Engineer: The target is a helix-turn-helix domain-containing protein from Bacteroidales, with this sequence: EAWLEWSRNIALSLVEYMESNGLNRNGLAERLGGSPQYISKILSGKVNFSFKSIAELEQKLNIKLLDVLELA

The starting binder is this nanobody: QVQLVESGGGLVQAGGSLRLSCAASGFTLSGYDAWWYRQAPGKEREWVAAISRLGSLIWYADSVKGRFTISRDNAKNTVYLQMNSLKPEDTAVYYCNVRKFSGGRRVERYWGQGTQVTVSA

This is the structural model for those sequences.
């Protein structure tokens, strides 16, 4: 179930971003232009992220969520 | 020089409790997310629980939810797994794993050697 571990790793990276920026879930929702429900979903550790959605998160937050070396 | 060491395993009767510890030396756990896995003989390693670096996000596998509690004490450089209401099916070697995304896109991770938990009927 590698994709579930990937989902959890992405969620933990987003939590790190929140902590570094002093954001709660509502603050992250505002920064992403999403709802609190959307934030709960992406932090659930059970989302099958597309490459497109990961790229959008990376751009909106100016962070790195994928490492090509880690995926190889 | 860098080590992650699990302890607290042993033999326990069904219904009993154990508290596992995962202690780091040579590095500081406060920047790392922590994970517990277990592997029974002849089975694939399975995920058990995870906790974020500040404890703000905690997850459990369905098979242990309500019985196990992951926690951390960053001042003691240690992660814990409190295991209550143990069942023979919980018998396994339990492994601690810690992970950190460093700037520059590398995942730093360490594994412990494992600690045996045996739950007798």
């Amino acid at each position: 179930e590698a994709w579930l571990e990937w989902s959890r790793n992405i969620a933990l990276s987003l939590v790190e971003y929140m902590e570094s920026n002093g954001l709660n879930r509502n603050g992250l929702a505002e920064r992403l232009g999403g709802s609190p429900q959307y934030i709960s979903k992406i932090l659930s550790g059970k989302v099958n992220f597309s490459f497109k959605s990961i790229a959008e998160l990376e751009q909106k937050l100016n962070i790195k969520l994928l490492d090509v070396l880690e995926l190889a | 020089q860098v080590q992650l060491v699990e302890s607290g395993g042993g033999l326990v009767q069904a219904g009993g409790s154990l508290r596992l510890s995962c202690a780091a030396s040579g590095f500081t756990l406060s920047g790392y997310d922590a994970w517990w896995y277990r592997q029974a003989p002849g089975k694939e390693r399975e995920w058990v629980a995870a906790i974020s670096r500040l404890g703000s996000l905690i997850w459990y596998a369905d098979s242990v939810k309500g019985r196990f509690t992951i926690s951390r004490d960053n001042a003691k450089n240690t992660v814990y797994l409190q295991m209550n209401s143990l069942k023979p099916e919980d018998t396994a070697v339990y492994y601690c794993n810690v992970r950190k995304f460093s700037g520059g896109r590398r995942v730093e991770r360490y594994w412990g050697q494992g600690t045996q938990v045996t739950v007798s009927a």

Analyst: All structures and binding effects here are computed predictions, untested by experiment.

Engineer: What does L54E/W59R/F101W do to the starting nanobody?

Analyst: In CDR2, Leu54 rests on target Glu19, while Trp59 covers target Arg8, Ala11, Leu12, Ser44 and Gly45 and hydrogen-bonds to the Leu43 backbone. Phe101 in CDR3 only grazes the target. The variant scores far below the start, with no reliable pose. Replacing two hydrophobic contacts with charges is a plausible cause.

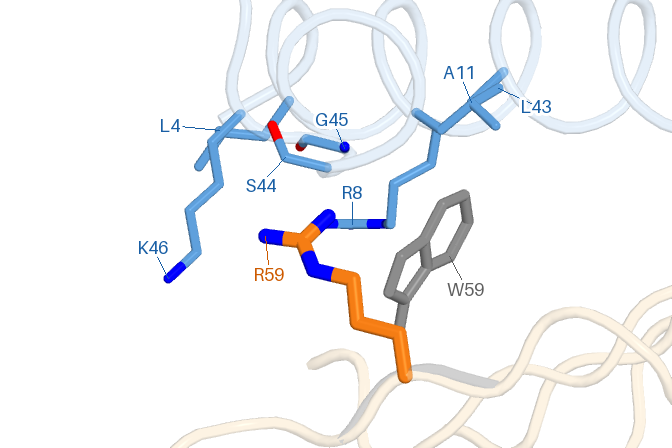
W59R is overlaid on the earlier pose near target Arg8, Ala11 and Leu43, with the old side chain gray, the new one orange and target residues blue. Each close-up shows one of several predicted models, with close polar atoms joined by dashes; the text counts only contacts that most of the models share.

Engineer: And S52L/L57W/R105D?

Analyst: In CDR2, Ser52 skims target Leu12, Val15 and Glu19, and Leu57 contacts Val15. Arg105 in CDR3 lies against target Asp67, near Lys64. This comes out far behind, without a dependable placement. The larger CDR2 residues may crowd the target helix.

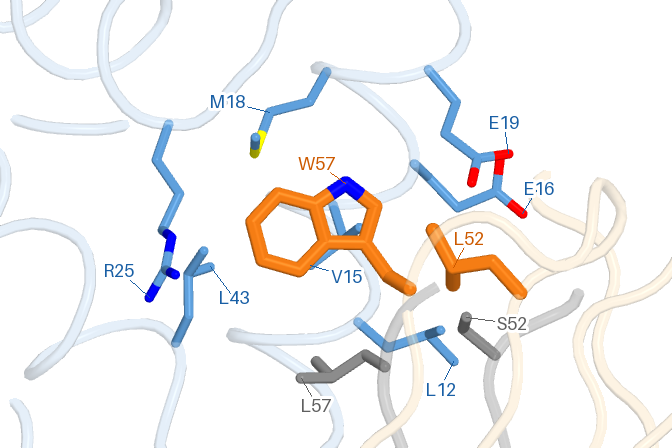
L57W and S52L are shown with target Leu12, Val15 and Glu19.

Engineer: What about R105K/R106N?

Analyst: Binder Arg105 contacts target Asp67, and neighboring Arg106 brushes target Asp67, Leu69 and Glu70. The variant scores level with the start, which remains the reference. Lysine keeps the Asp67 contact and Asn106 meets target Leu71, but binder Arg109 loses its salt bridge to target Glu70, perhaps offsetting the gain.

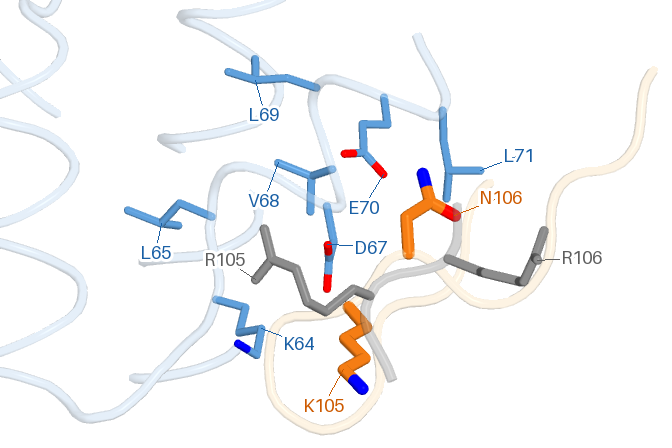
R105K and R106N appear beside target Asp67, Glu70 and Leu71.

Engineer: How does L57A/R99T fare?

Analyst: Binder Leu57 touches target Val15, and Arg99 in CDR3 forms a salt bridge with target Glu5 and a hydrogen bond with Asn9. The pair far outperforms the start in silico and becomes the reference. Ala57 still reaches Val15, Thr99 has no stable contact, and binder Ser52 gains a hydrogen bond to target Glu19. Smaller side chains may let the helix settle better, though the contacts don't fully explain so large a gain.

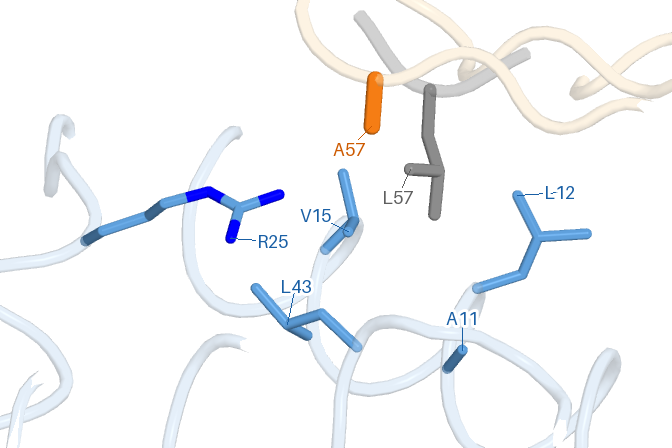
L57A is shown near target Ala11, Leu12 and Val15.

Engineer: From there, what does S52V/L54I do?

Analyst: Binder Ser52 hydrogen-bonds to target Glu19, which Leu54 also holds through packing and a backbone bond. The result is far below the reference, and no pose is trustworthy. Valine lacks the hydroxyl, and two beta-branched residues may distort this turn.

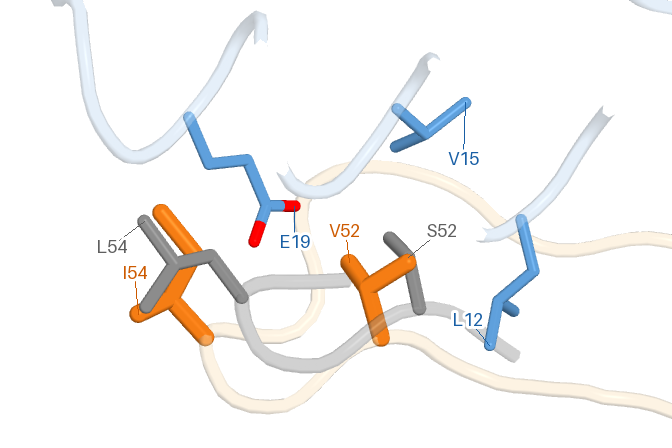
S52V and L54I are drawn with target Leu12, Val15 and Glu19.

Engineer: What happens with R53K/W59F/G104V?

Analyst: Arg53 in CDR2 pairs with target Glu16 and bonds to Glu19 and Ser20. Binder Trp59 covers target Ala11, Leu12 and Val15, while Gly104 in CDR3 makes marginal contact. The variant falls far behind, with no convincing pose. Phenylalanine cannot make tryptophan's hydrogen bond to target Leu43, but any of the three mutations could be responsible.

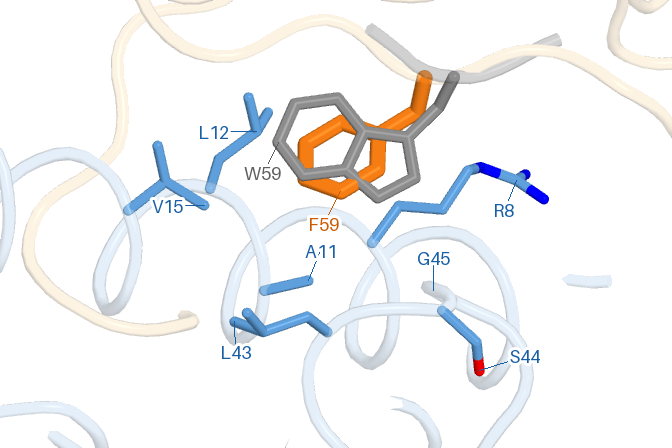
W59F appears among target Ala11, Leu12, Val15 and Leu43.

Engineer: And S56Q/F101S?

Analyst: Ser56 in CDR2 bonds to target Glu19 through both backbone and side chain, and binder Phe101 skims target Asn9 and Glu16. This underperforms in silico. Gln56 keeps the backbone bond and reaches the target's Leu23 backbone, while Ser101 only grazes Glu16. Losing the hydroxyl bond or the aromatic ring may outweigh the new contact.

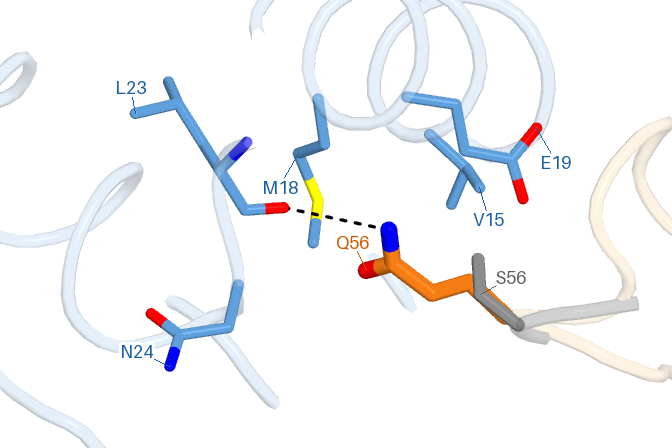
S56Q is shown beside target Glu19 and Leu23.

Engineer: What about D33R/S52Y?

Analyst: Asp33 in CDR1 rests on target Leu12, close to the similarly charged Glu16 and Glu19, and binder Ser52 bonds to Glu19. The variant scores far below the reference and cannot be placed reliably. Tyrosine is probably too large for serine's space.

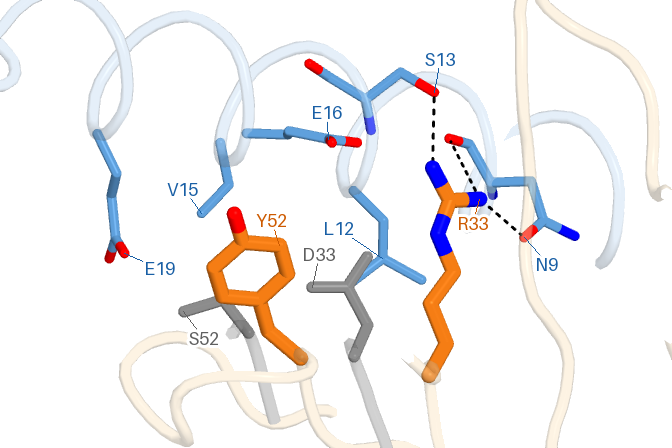
D33R and S52Y are drawn with target Leu12, Glu16 and Glu19.

Engineer: How does D33R/S56N/F101N compare?

Analyst: Again binder Asp33 sits on target Leu12, Ser56 bonds to target Glu19, and Phe101 touches only lightly. It comes out behind. Arg33 gains a salt bridge to target Glu16, Asn56 bonds to Glu19, and Asn101 meets target Val68. However, binder Ser52 and the Arg53 backbone lose their bonds to Glu19, suggesting that the new contacts come at CDR2's expense.

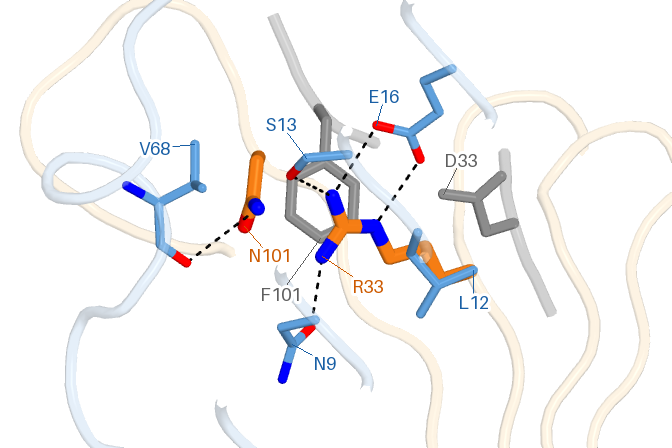
D33R and F101N appear with target Leu12, Glu16 and Val68.

Engineer: What does S56A/R106Y do?

Analyst: Binder Ser56 holds target Glu19, while Arg106 brushes target Asn9, Glu70 and Leu71. The pair scores below the reference. Tyr106 hydrogen-bonds to target Glu5 and Asn9, but Ala56 hardly reaches Glu19, and binder Ser52 and Arg53 lose their bonds to it. Loosening that network seems to cost more than CDR3 gains.

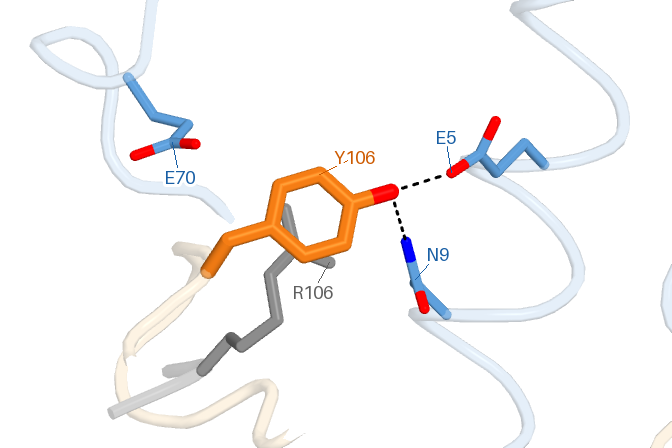
R106Y is shown with target Glu5, Asn9 and Glu70.

Engineer: And W35L/S52R?

Analyst: Trp35 in CDR1 lies across target Arg8 and Leu12, and binder Ser52 bonds to target Glu19. This underperforms heavily in silico, leaving no credible pose. Leucine offers less packing surface, and arginine may not fit at position 52 despite its complementary charge.

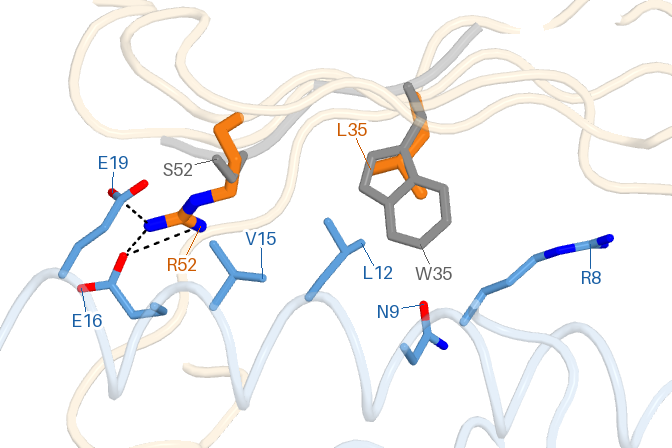
S52R and W35L are drawn near target Arg8, Leu12 and Glu19.

Engineer: What happens with L54D/R106F?

Analyst: Binder Leu54 sits against target Glu19, and Arg106 is at the edge of the interface. The prediction puts the variant far behind, with its placement uncertain. Aspartate beside Glu19 probably brings repulsion, as glutamate may have earlier, though neither mutation occurs alone.

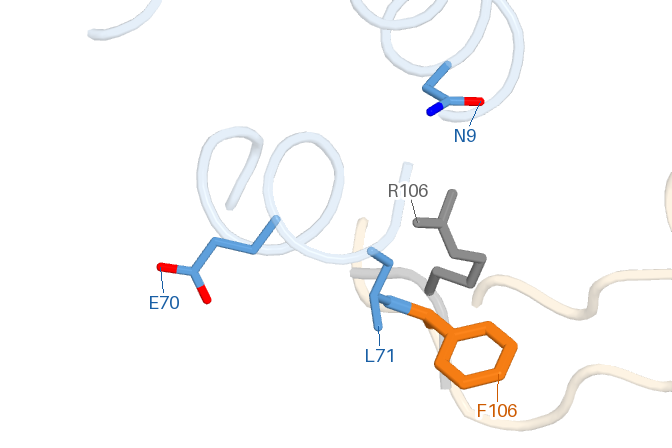
R106F appears beside target Asn9, Glu70 and Leu71.

Engineer: What about D33S/R109K?

Analyst: Binder Asp33 lies on target Leu12 near Glu16 and Glu19, while Arg109 in CDR3 now just grazes target Glu5. The variant scores far above the reference and replaces it. Ser33 keeps the Leu12 contact, Lys109 has no steady partner, and binder Trp35, Ser52 and Arg53 add packing along the helix. Relief of charge repulsion is the likely reason, although the two mutations aren't separated.

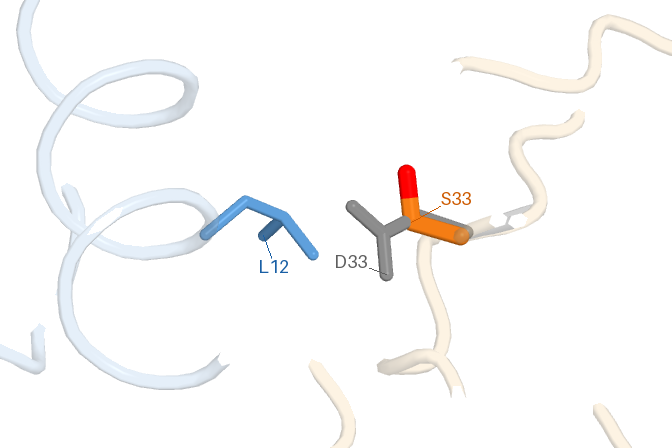
D33S is shown against target Leu12.

Engineer: From there, how does R53P/G103N/R106N fare?

Analyst: Binder Arg53 has a salt bridge to target Glu16 and bonds to Glu19 and Ser20. In CDR3, Gly103 pairs backbones with target Lys64, and Arg106 skims target Asn9 and Glu70. This comes out ahead and becomes the reference. Pro53 rests on Glu16, Asn103 keeps the backbone pairing and adds target Ile63, and Asn106 has no lasting contact. The backbones of binder Phe101 and Ser102 now bond to Glu16, so removing Arg53 may free that glutamate for CDR3.

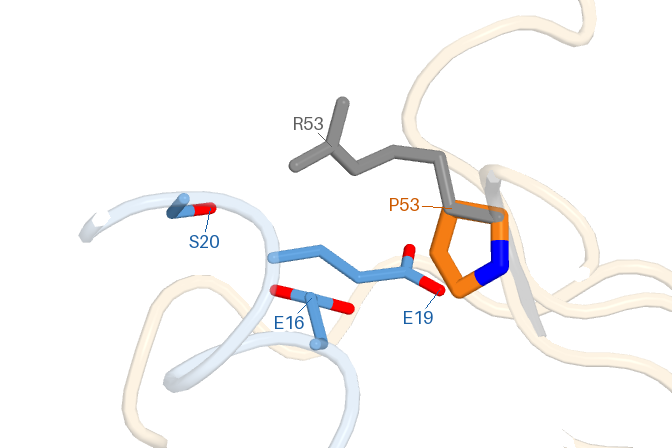
R53P is drawn with target Glu16, Glu19 and Ser20.

Engineer: And V107N/K109T?

Analyst: Val107 in CDR3 brushes target Asp67 and Val68, and in this reference binder Lys109 hydrogen-bonds to target Asn9. The variant underperforms in silico. Asn107 gains the Asp67 backbone and target Leu71, but Thr109 holds nothing steadily, and framework Tyr37 loses target Glu5. Those losses early in the helix may account for the drop.

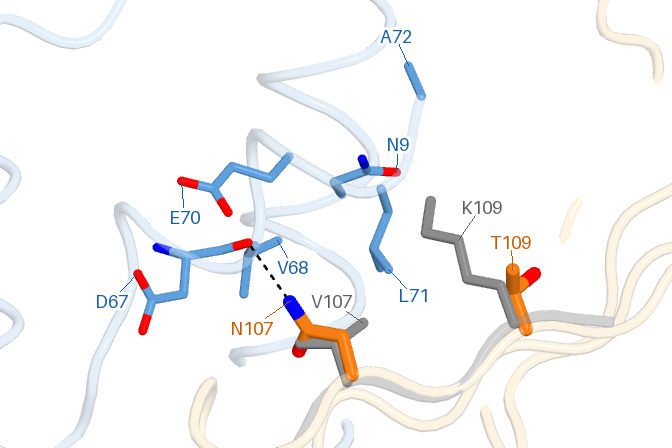
V107N and K109T appear near target Asn9, Asp67 and Leu71.

Engineer: What does S56F/K109R do?

Analyst: Binder Ser56 bonds to target Glu19, and Lys109 to target Asn9. The prediction is about even, so the reference stays. Phe56 leans on Glu19 without hydrogen bonds, while Arg109 keeps Asn9 and adds target Leu71 and the Val68 backbone. The gains and losses may cancel.

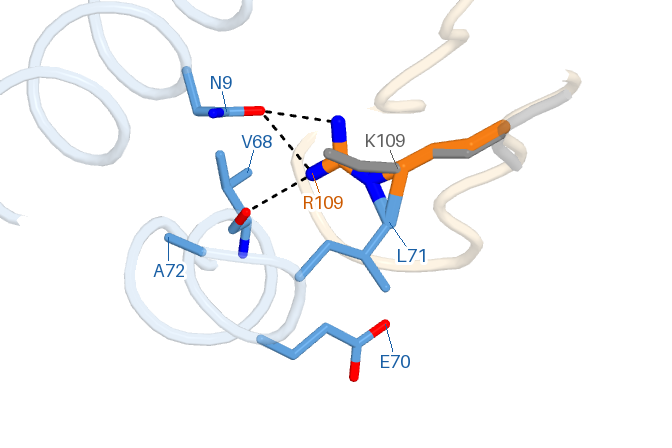
K109R is shown with target Asn9, Val68 and Leu71.

Engineer: How does S33G/S102H compare?

Analyst: Binder Ser33 touches target Leu12, and the Ser102 backbone bonds to target Glu16. This scores below the reference. His102 preserves that bond, but Gly33 scarcely reaches Leu12, which suggests that position 33 benefits from a side chain.

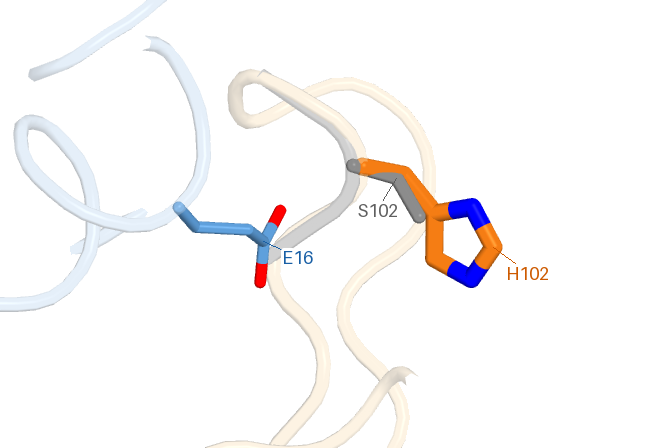
S102H appears beside target Glu16.

Engineer: What about S33N/K109N?

Analyst: Binder Ser33 contacts target Leu12, and Lys109 bonds to target Asn9. The variant comes out behind. Asn33 keeps Leu12 and adds a bond to target Glu16, but Asn109 trades Asn9 for target Leu71, and binder Tyr37 again loses target Glu5. As with threonine, a short neutral residue at 109 may be the weakness.

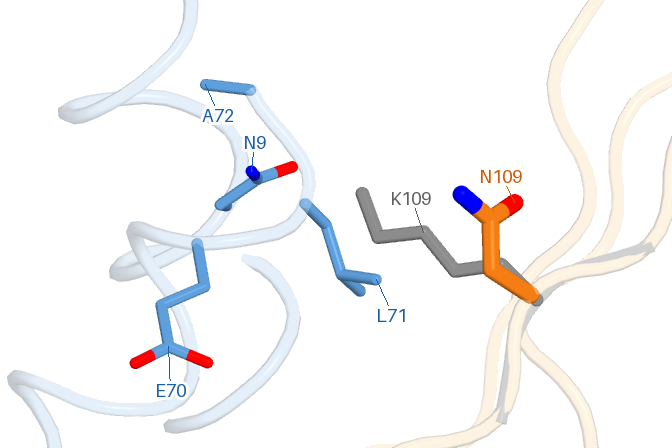
K109N is drawn with target Asn9, Glu70 and Leu71.

Engineer: And P53Y/S56I/G104K?

Analyst: Binder Pro53 rests on target Glu16, Ser56 bonds to target Glu19, and Gly104 skims target Lys64, Asp67 and Val68. The variant scores far below the reference, with no reliable pose. Added bulk in both loops, or lysine near Lys64, could be the cause.

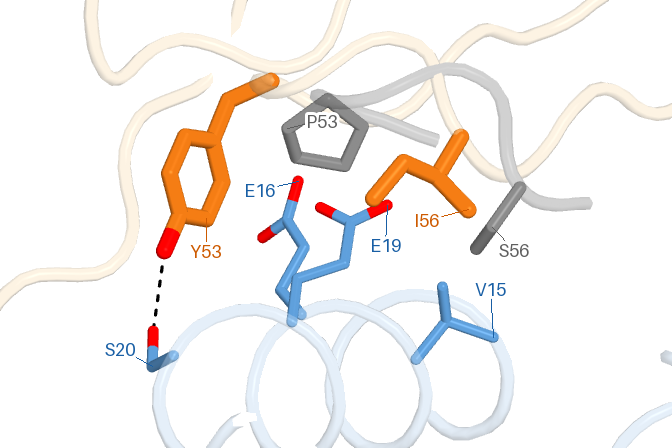
P53Y and S56I are shown near target Val15, Glu16 and Glu19.

Engineer: Which design is best overall?

Analyst: The one carrying D33S/R53P/L57A/R99T/G103N/R106N/R109K, which far outperforms the start in silico and has a confidently predicted interface. Its sequence is: QVQLVESGGGLVQAGGSLRLSCAASGFTLSGYSAWWYRQAPGKEREWVAAISPLGSAIWYADSVKGRFTISRDNAKNTVYLQMNSLKPEDTAVYYCNVTKFSNGRNVEKYWGQGTQVTVSA

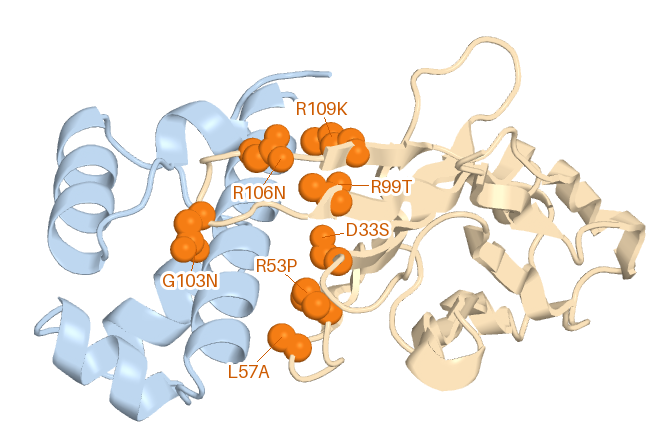
The whole final complex shows the target in pale blue and the binder in pale orange, with side chains that differ from the start as orange spheres.

Engineer: What does this target want from a binder?

Analyst: The predictions favor aromatic packing along the target helix from Arg8 to Val15, supplied by binder Trp35, Trp47, Trp59 and Phe101, with Trp59 also bonding to the target's Leu43 backbone. Beside those rings they favor small binder residues: serine at 33 and 52, and alanine at 57.

The target's glutamates are met by neutral hydrogen-bond donors. Glu5 takes binder Tyr37, Glu16 takes the CDR3 backbone, and Glu19 takes binder Ser52, Ser56 and the Leu54 backbone. Salt bridges from binder positions 53 and 99 appear dispensable. A long basic residue at 109 suits target Asn9, and binder position 103 pairs backbones with target Lys64.

The predictions disfavor acidic residues near target Glu16 and Glu19, anything larger than serine at binder position 52, and replacing binder Trp35 or Trp59. Extra contacts elsewhere seldom repay a loosened hold on the helix. Since every variant combines mutations, these preferences for single positions remain inferences.